The starting design is a helical minibinder of 88 residues, set against a LexA family protein from Delftia.

Target sequence: MSADAAALQRQLPQGTRRYPLLGLQQAGGRSAEDAMGDADDEQFLGIEVASDNASPRAFFVRLEDNAMAPEIREGDRVLIDPALTPRPGDCVLATDCRQQSILRKYRVRGLDKAGAEIFELVPLNEDHPTLCSDEQALQLRGTVVEHRRRLQAR

Starting binder: SRKLTEEQVENALEILELFKEFMGYDIDPEKIDKISTDTTVKEVFEFLVRIVEKYPELKNDPHLIYLVRSLKGGGEDYSEILRRLFRR

Predicted starting complex, target first:
Amino acid sequence: MSADAAALQRQLPQGTRRYPLLGLQQAGGRSAEDAMGDADDEQFLGIEVASDNASPRAFFVRLEDNAMAPEIREGDRVLIDPALTPRPGDCVLATDCRQQSILRKYRVRGLDKAGAEIFELVPLNEDHPTLCSDEQALQLRGTVVEHRRRLQAR
Amino acid sequence: SRKLTEEQVENALEILELFKEFMGYDIDPEKIDKISTDTTVKEVFEFLVRIVEKYPELKNDPHLIYLVRSLKGGGEDYSEILRRLFRR
């Protein structure tokens, strides 16, 4: 397909962009293992259109747990911007030392001996643990910039 | 190997241009421009292997993961190529 044909098929309202939609764990390290697995695992694939205020690197994640309930619930979608440095209180996508993807509030706790920030990943749901960067390897993957919830399942 | 559909070509071009234009990776634009409905899935995976060998951080990039999953299927076995692509 020529570049002209591709551009015509991507005609969207001005100020919007197509972003891939992935499942929560697909967006983390476990997704590499899924990519080598069964070809029929397509239930979390999609494209969602959103404002292009987020970077072209952004992507949607569908939540698979309730760690951020009641604000963000299982099944909700959030737009993750890897180019946006989080501020304290922002919601972030991260991976832990076991390659598990998690969504949490970002909280700064100070500096370690090497001068790097110590941060916590704090759930809103008390049934989930707060994780601290000085207790395990935590990798920030991006900041949540948009939240979507379908209120009608019909 | 199965050839790409029009939708798969569109997705591949969009993601490869994102890597090249917005993320600044050195990817041969002539090879991107050759991607068409005559291109096979295996050829795209081999191209991705070369890119990831040069830029290993892309193994965990959500757009790369989306592209790979969108191309899999059709009963053809890509396990050897994908093992090379996602080697830890």
């Amino acid at each position: 397909m020529s570049a002209d044909a591709a551009a015509l098929q991507r005609q969207l309202p001005q100020g919007t962009r197509r972003y891939p939609l992935l499942g929560l764990q697909q967006a983390g390290g476990r997704s590499a293992e899924d990519a080598m697995g069964d070809a029929d695992d397509e239930q979390f694939l999609g494209i969602e259109v959103a404002s292009d205020n987020a970077s072209p690197r952004a992507f949607f994640v569908r939540l698979e747990d309730n760690a951020m309930a009641p604000e963000i619930r299982e099944g909700d979608r959030v737009l993750i911007d890897p180019a946006l440095t989080p501020r304290p209180g922002d919601c972030v996508l991260a991976t832990d030392c076991r390659q598990q993807s998690i969504l949490r509030k970002y909280r700064v706790r100070g500096l370690d001996k090497a001068g790097a920030e110590i941060f916590e990943l704090v759930p809103l749901n008390e049934d989930h643990p707060t994780l601290c960067s000085d207790e395990q390897a935590l990798q920030l993957r991006g900041t949540v910039v948009e939240h979507r919830r379908r209120l009608q399942a019909r | 190997s199965r050839k790409l559909t029009e939708e798969q070509v569109e997705n591949a071009l969009e993601i490869l241009e994102l890597f090249k234009e917005f993320m600044g990776y050195d990817i041969d634009p002539e090879k991107i421009d050759k991607i068409s409905t005559d291109t096979t899935v295996k050829e795209v995976f081999e191209f991705l292997v070369r890119i990831v060998e040069k830029y290993p951080e892309l193994k965990n990039d959500p757009h790369l993961i989306y592209l790979v999953r969108s191309l899999k299927g059709g009963g053809e076995d890509y396990s050897e190529i994908l093992r090379r692509l996602f080697r830890r």

From binder helix 1, Asn11 and Glu14 engage the target's Arg18, while Leu18 and Phe22 rest on its Pro56. Helix 5 lays His63 and Tyr66 around the target's Pro20 and pairs Arg69 with its Asp41. From helix 6, Phe86 leans on a target helix. All structures here are computed, and so is each gain or loss in binding; none has been checked by experiment.

Problem: What does Leu13Lys/Phe22Asp, which puts charges into binder helix 1, do?

Solution: Predicted affinity rises, and this becomes the incumbent, the design that the next step builds on. Leu13 grazed the target's Met1, whereas Lys13 has no steady partner at this stage. Asp22 sits against the target's Pro56, as the ring did. The contacts do not explain the gain, and neither substitution can be credited alone.

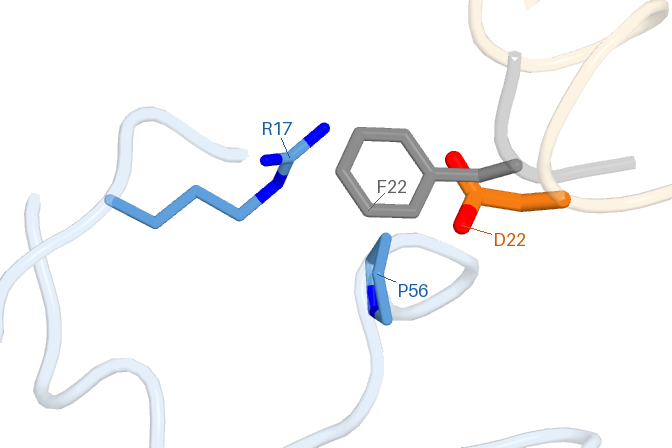
Phe22Asp beside target Arg17 and Pro56, with the old side chain gray, the new one orange and target residues blue. Only one of the repeated predictions is pictured each time, with dashes for its possible hydrogen bonds; only those that persist from model to model count as bonds in the text.

Problem: How does Glu10Ile, earlier in the same helix, fare?

Solution: It outperforms the incumbent in silico and is carried forward. In the incumbent, Glu10 held no lasting contact, while isoleucine settles against Leu8 on a target helix. Burying one aliphatic side chain against another is the likely benefit.

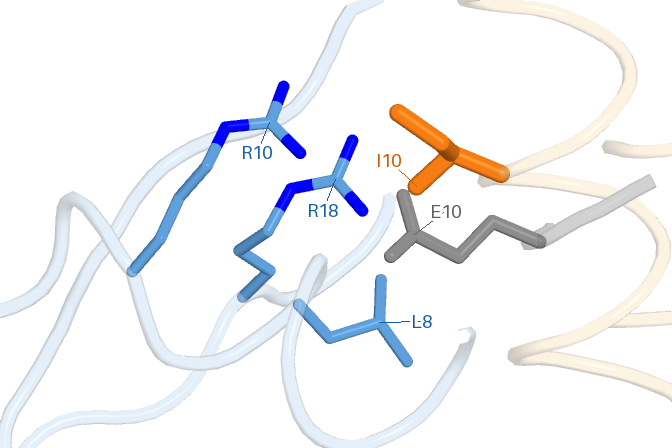
Glu10Ile with target Leu8, Arg10 and Arg18.

Problem: What follows from Glu14Lys/Arg69Tyr, in binder helices 1 and 5?

Solution: The ranking hardly moves, so the incumbent stays. Lys14 gives up the salt bridge to the target's Arg18, and Tyr69 the one to its Asp41. The tyrosine keeps the hydrogen bond to the backbone of target Asp34, adds one to Arg30 and reaches Leu45. Elsewhere, binder Asn11 and His63 lose hydrogen bonds. Gains and losses may cancel.

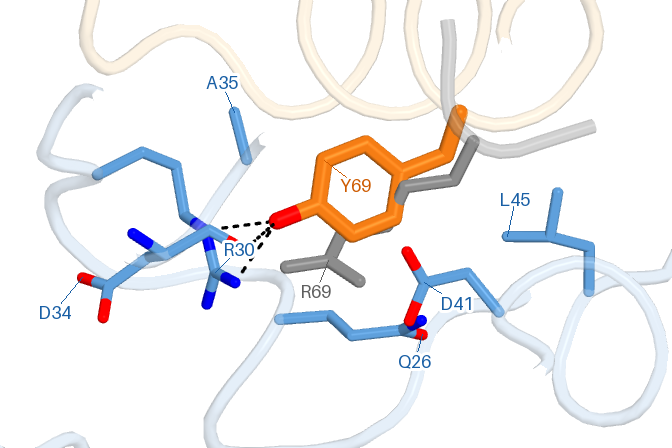
Arg69Tyr among target Gln26, Arg30, Asp34, Ala35, Asp41 and Leu45.

Problem: What is the effect of Leu82Ile, in binder helix 6?

Solution: Predicted binding is about the same, and leucine remains. Isoleucine makes fuller contact with the target's Met36, which leucine only brushed, but binder Arg83 loses its hold on that methionine. One contact appears to replace another.

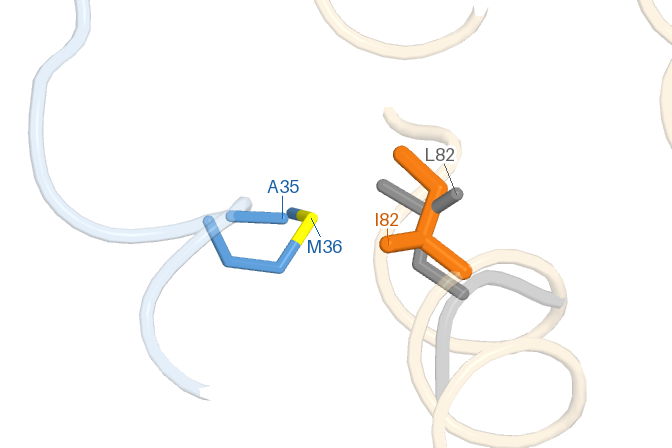
Leu82Ile near target Ala35 and Met36.

Problem: How does the binder respond to Lys72Arg/Phe86Arg, in helices 5 and 6?

Solution: It is predicted to bind worse, and the pair is dropped. Position 72 exchanges contact with the target's Ala35 for hydrogen bonds to the backbone of its Met36 and Asp38. Position 86 leaves target Ala32 and Ala35 for a salt bridge with Glu33, and binder Arg83 parts from target Met36. The new polar bonds, which compete with water, may not repay the lost nonpolar packing, though either substitution could be responsible.

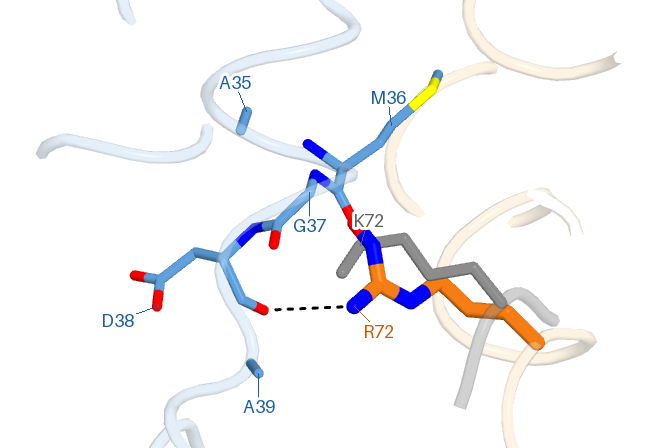
Lys72Arg alongside the target stretch from Ala35 to Ala39.

Problem: Where does Leu18Ile, in binder helix 1, rank?

Solution: It ranks lower and is set aside. Leucine spans Pro56 and Arg57 in a target loop, while isoleucine reaches only Pro56. The side chains are isomers, so branching closer to the backbone probably makes a poorer fit here.

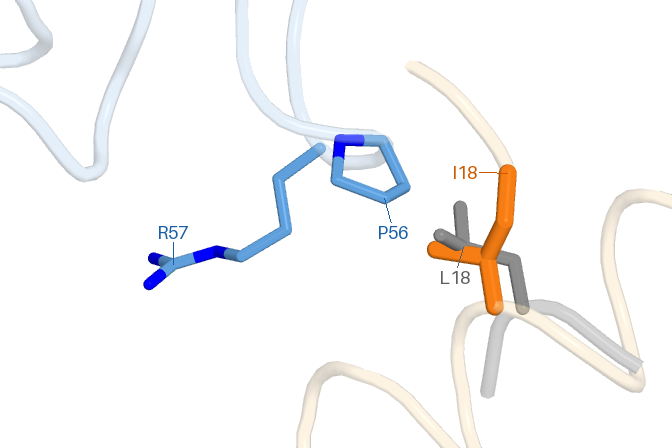
Leu18Ile with target Pro56 and Arg57.

Problem: What happens with Asn11Ile, also in helix 1?

Solution: Predicted affinity falls sharply, so asparagine is kept. Its amide hydrogen-bonds to Arg18 on a target strand; isoleucine cannot do so and finds no stable partner. Farther off, binder His63 loses its bond to the backbone of target Arg57, and binder Ile65 and Tyr66 leave target Leu22. Fresh contacts from binder Pro62 and Leu82 do not rescue the design. This suggests that Asn11 helps position the whole binder.

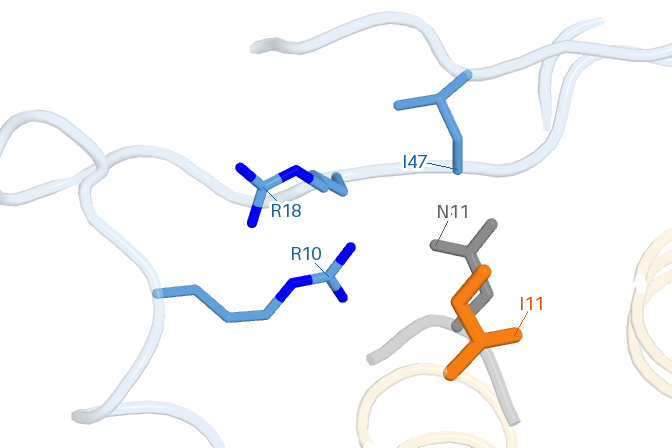
Asn11Ile with target Arg10, Arg18 and Ile47.

Problem: What should we expect of His63Ser/Phe86Tyr, in binder helices 5 and 6?

Solution: The pair underperforms badly in silico and is discarded. His63 lay against the target's Pro20 and Arg57 and bonded to the backbone of its Arg57 and Ala58, while Phe86 covered its Ala32 and Ala35. The variant cannot be placed reliably on the target, so its contacts are unknown. Serine may be too short to do histidine's work, but this step does not separate the substitutions.

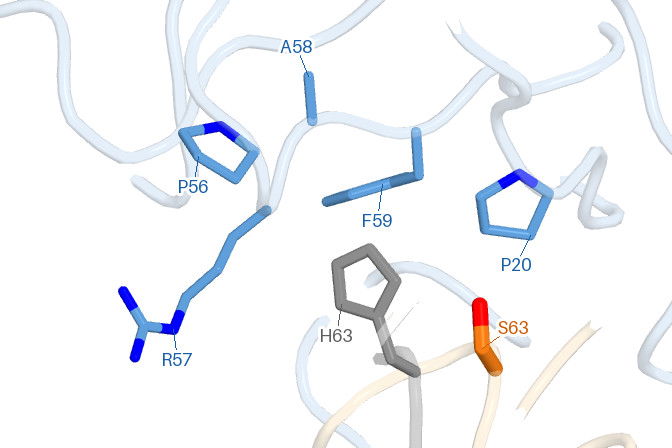
His63Ser with target Pro20 and the stretch from Pro56 to Phe59.

Problem: How does Val68Leu/Arg69Thr, at neighbouring sites in binder helix 5, compare?

Solution: It ranks about level with the incumbent, which stands. Position 68 shifts a glancing contact from the target's Ala35 to its Met36. Thr69 touches target Leu45 but surrenders arginine's contacts, including the salt bridge to Asp41 and the bond to the Asp34 backbone. Binder Ile10 also picks up target Ala5. Arginine's polar network seems replaceable, at least in this combination.

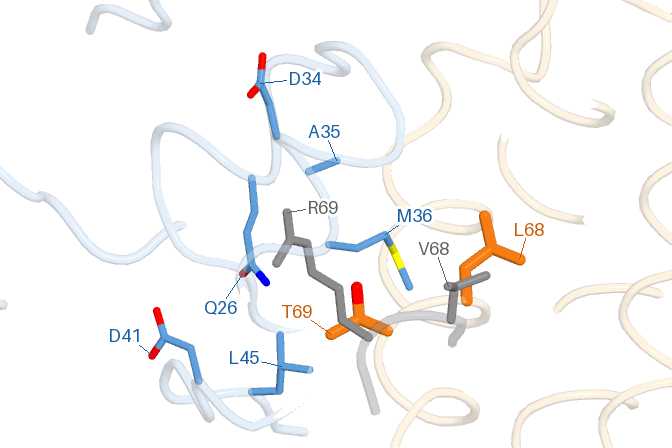
Val68Leu/Arg69Thr with target Gln26, Asp34, Ala35, Met36, Asp41 and Leu45.

Problem: And Pro62Met/Val68Phe, in that same helix?

Solution: This step is expected to hurt greatly and is not adopted. Pro62 rested on the target's Phe59, and Val68 skimmed its Ala35. With the larger residues, no trustworthy arrangement of the complex emerges. Crowding, or losing proline's rigidity near the start of the helix, could be the cause.

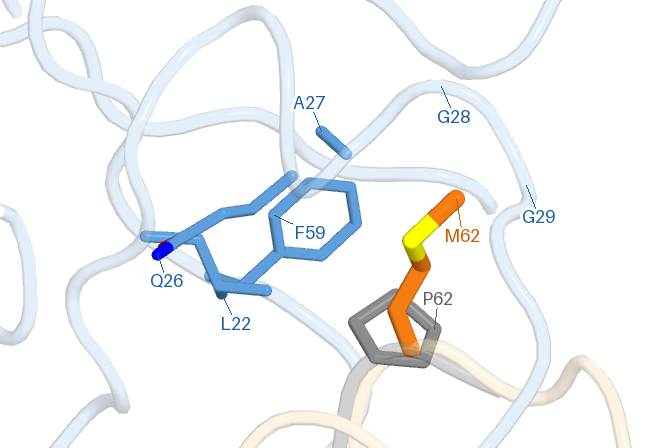
Pro62Met with target Leu22, Phe59 and the stretch from Gln26 to Gly29.

Problem: What does Phe86Ile, in binder helix 6, do on its own?

Solution: Predicted affinity falls, and phenylalanine stays. The ring covered the target's Ala32 and Ala35, whereas isoleucine meets its Ser31 and Ala32. Binder Arg83 also loses target Met36. Alanines leave a shallow surface on a helix, which a broad ring plausibly covers better than a short, branched chain.

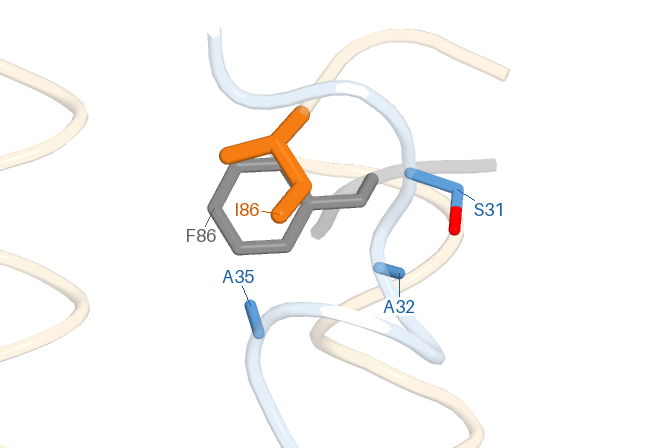
Phe86Ile against target Ser31, Ala32 and Ala35.

Problem: What comes of Tyr66Phe, which removes a hydroxyl from binder helix 5?

Solution: The design is predicted to bind better and becomes the incumbent. Both rings contact the target's Pro20, Leu22, Leu45, Gly46 and Ile47, so no new partner accounts for the gain. The patch is largely nonpolar, and phenylalanine probably avoids the cost of drawing a hydroxyl away from water.

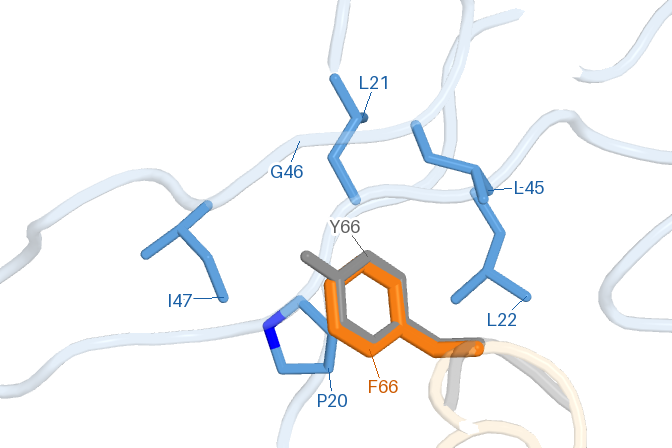
Tyr66Phe with target Pro20, Leu21, Leu22, Leu45, Gly46 and Ile47.

Problem: How does Ala12Val/Leu82Ile, in binder helices 1 and 6, perform?

Solution: It roughly ties in silico and is not kept. Position 12 has no persistent contact with the target as either residue. Ile82 again closes on the target's Met36, while binder Arg69 loses its packing against target Asp34.

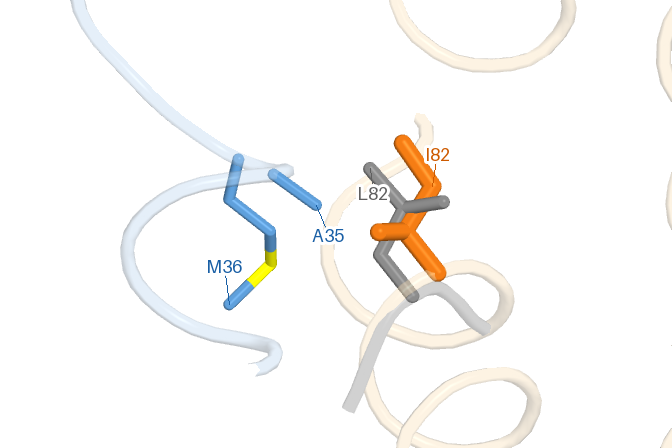
Leu82Ile, from the paired substitution, with target Ala35 and Met36.

Problem: What about Leu82Ile alone, now that the binder carries Phe66?

Solution: Predicted affinity is essentially unchanged, and the incumbent holds. Light touches on the target's Ala35 and Met36 become firmer contact with Met36, and binder Arg69 again stops packing against target Asp34. Comparison with the previous step suggests that Ala12Val made little difference.

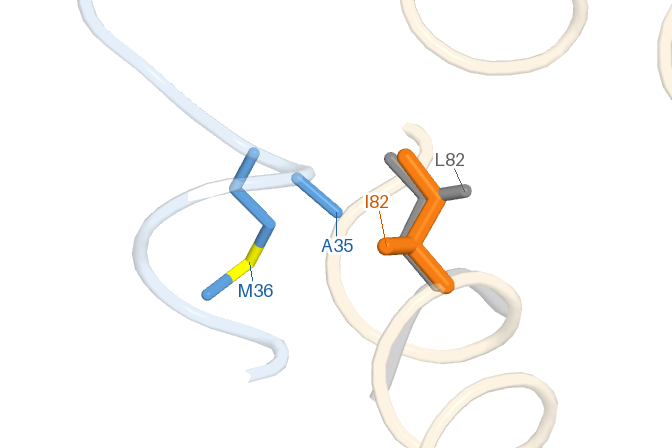
Leu82Ile as a single substitution, with target Ala35 and Met36.

Problem: What results from Asp38Asn/Ile81Phe, in a binder loop and helix 6?

Solution: The pair is expected neither to help nor to hurt, and is left out. Neither position engages the target steadily before or after, which fits the flat outcome.

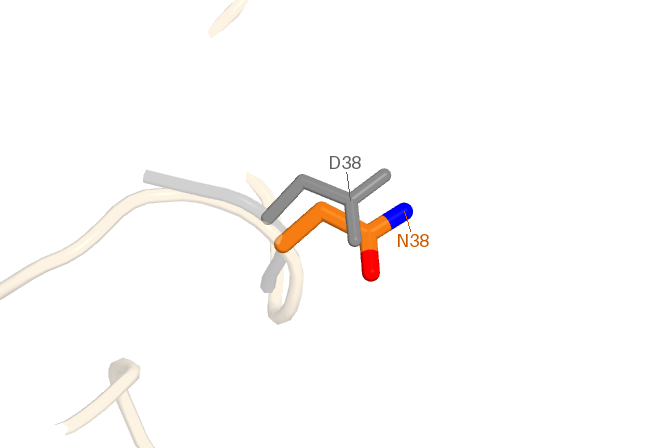
Asp38Asn in the binder, with no target residue near enough to draw.

The best design overall carries Glu10Ile/Leu13Lys/Phe22Asp/Tyr66Phe. It ranks far higher than the start, and its interface is modelled with confidence.

Final binder: SRKLTEEQVINAKEILELFKEDMGYDIDPEKIDKISTDTTVKEVFEFLVRIVEKYPELKNDPHLIFLVRSLKGGGEDYSEILRRLFRR

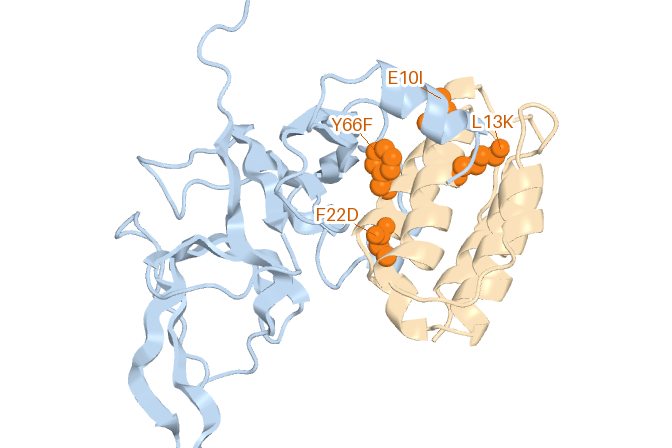
The final complex, with the target pale blue, the binder pale orange and the side chains that differ from the start as orange spheres.

What, then, does this target want? The predictions favor nonpolar side chains shaped to its nonpolar patches: isoleucine at binder position 10 against target Leu8, leucine at 18 across Pro56 and Arg57, phenylalanine at 66 on the surface around Pro20, Leu22 and Ile47, and phenylalanine at 86 over Ala32 and Ala35. They also favor keeping the binder's Asn11 amide on target Arg18. Binder Lys13 and Asp22 are supported only as a pair, and the case for keeping its Pro62 and His63 likewise rests on paired substitutions.

Binder positions 14, 69 and 82 tolerate the changes tried, without predicted gain. The substitutions to avoid are isoleucine at 11, 18 or 86, and the combinations that put arginines at 72 and 86, serine at 63 with tyrosine at 86, or extra bulk at 62 and 68.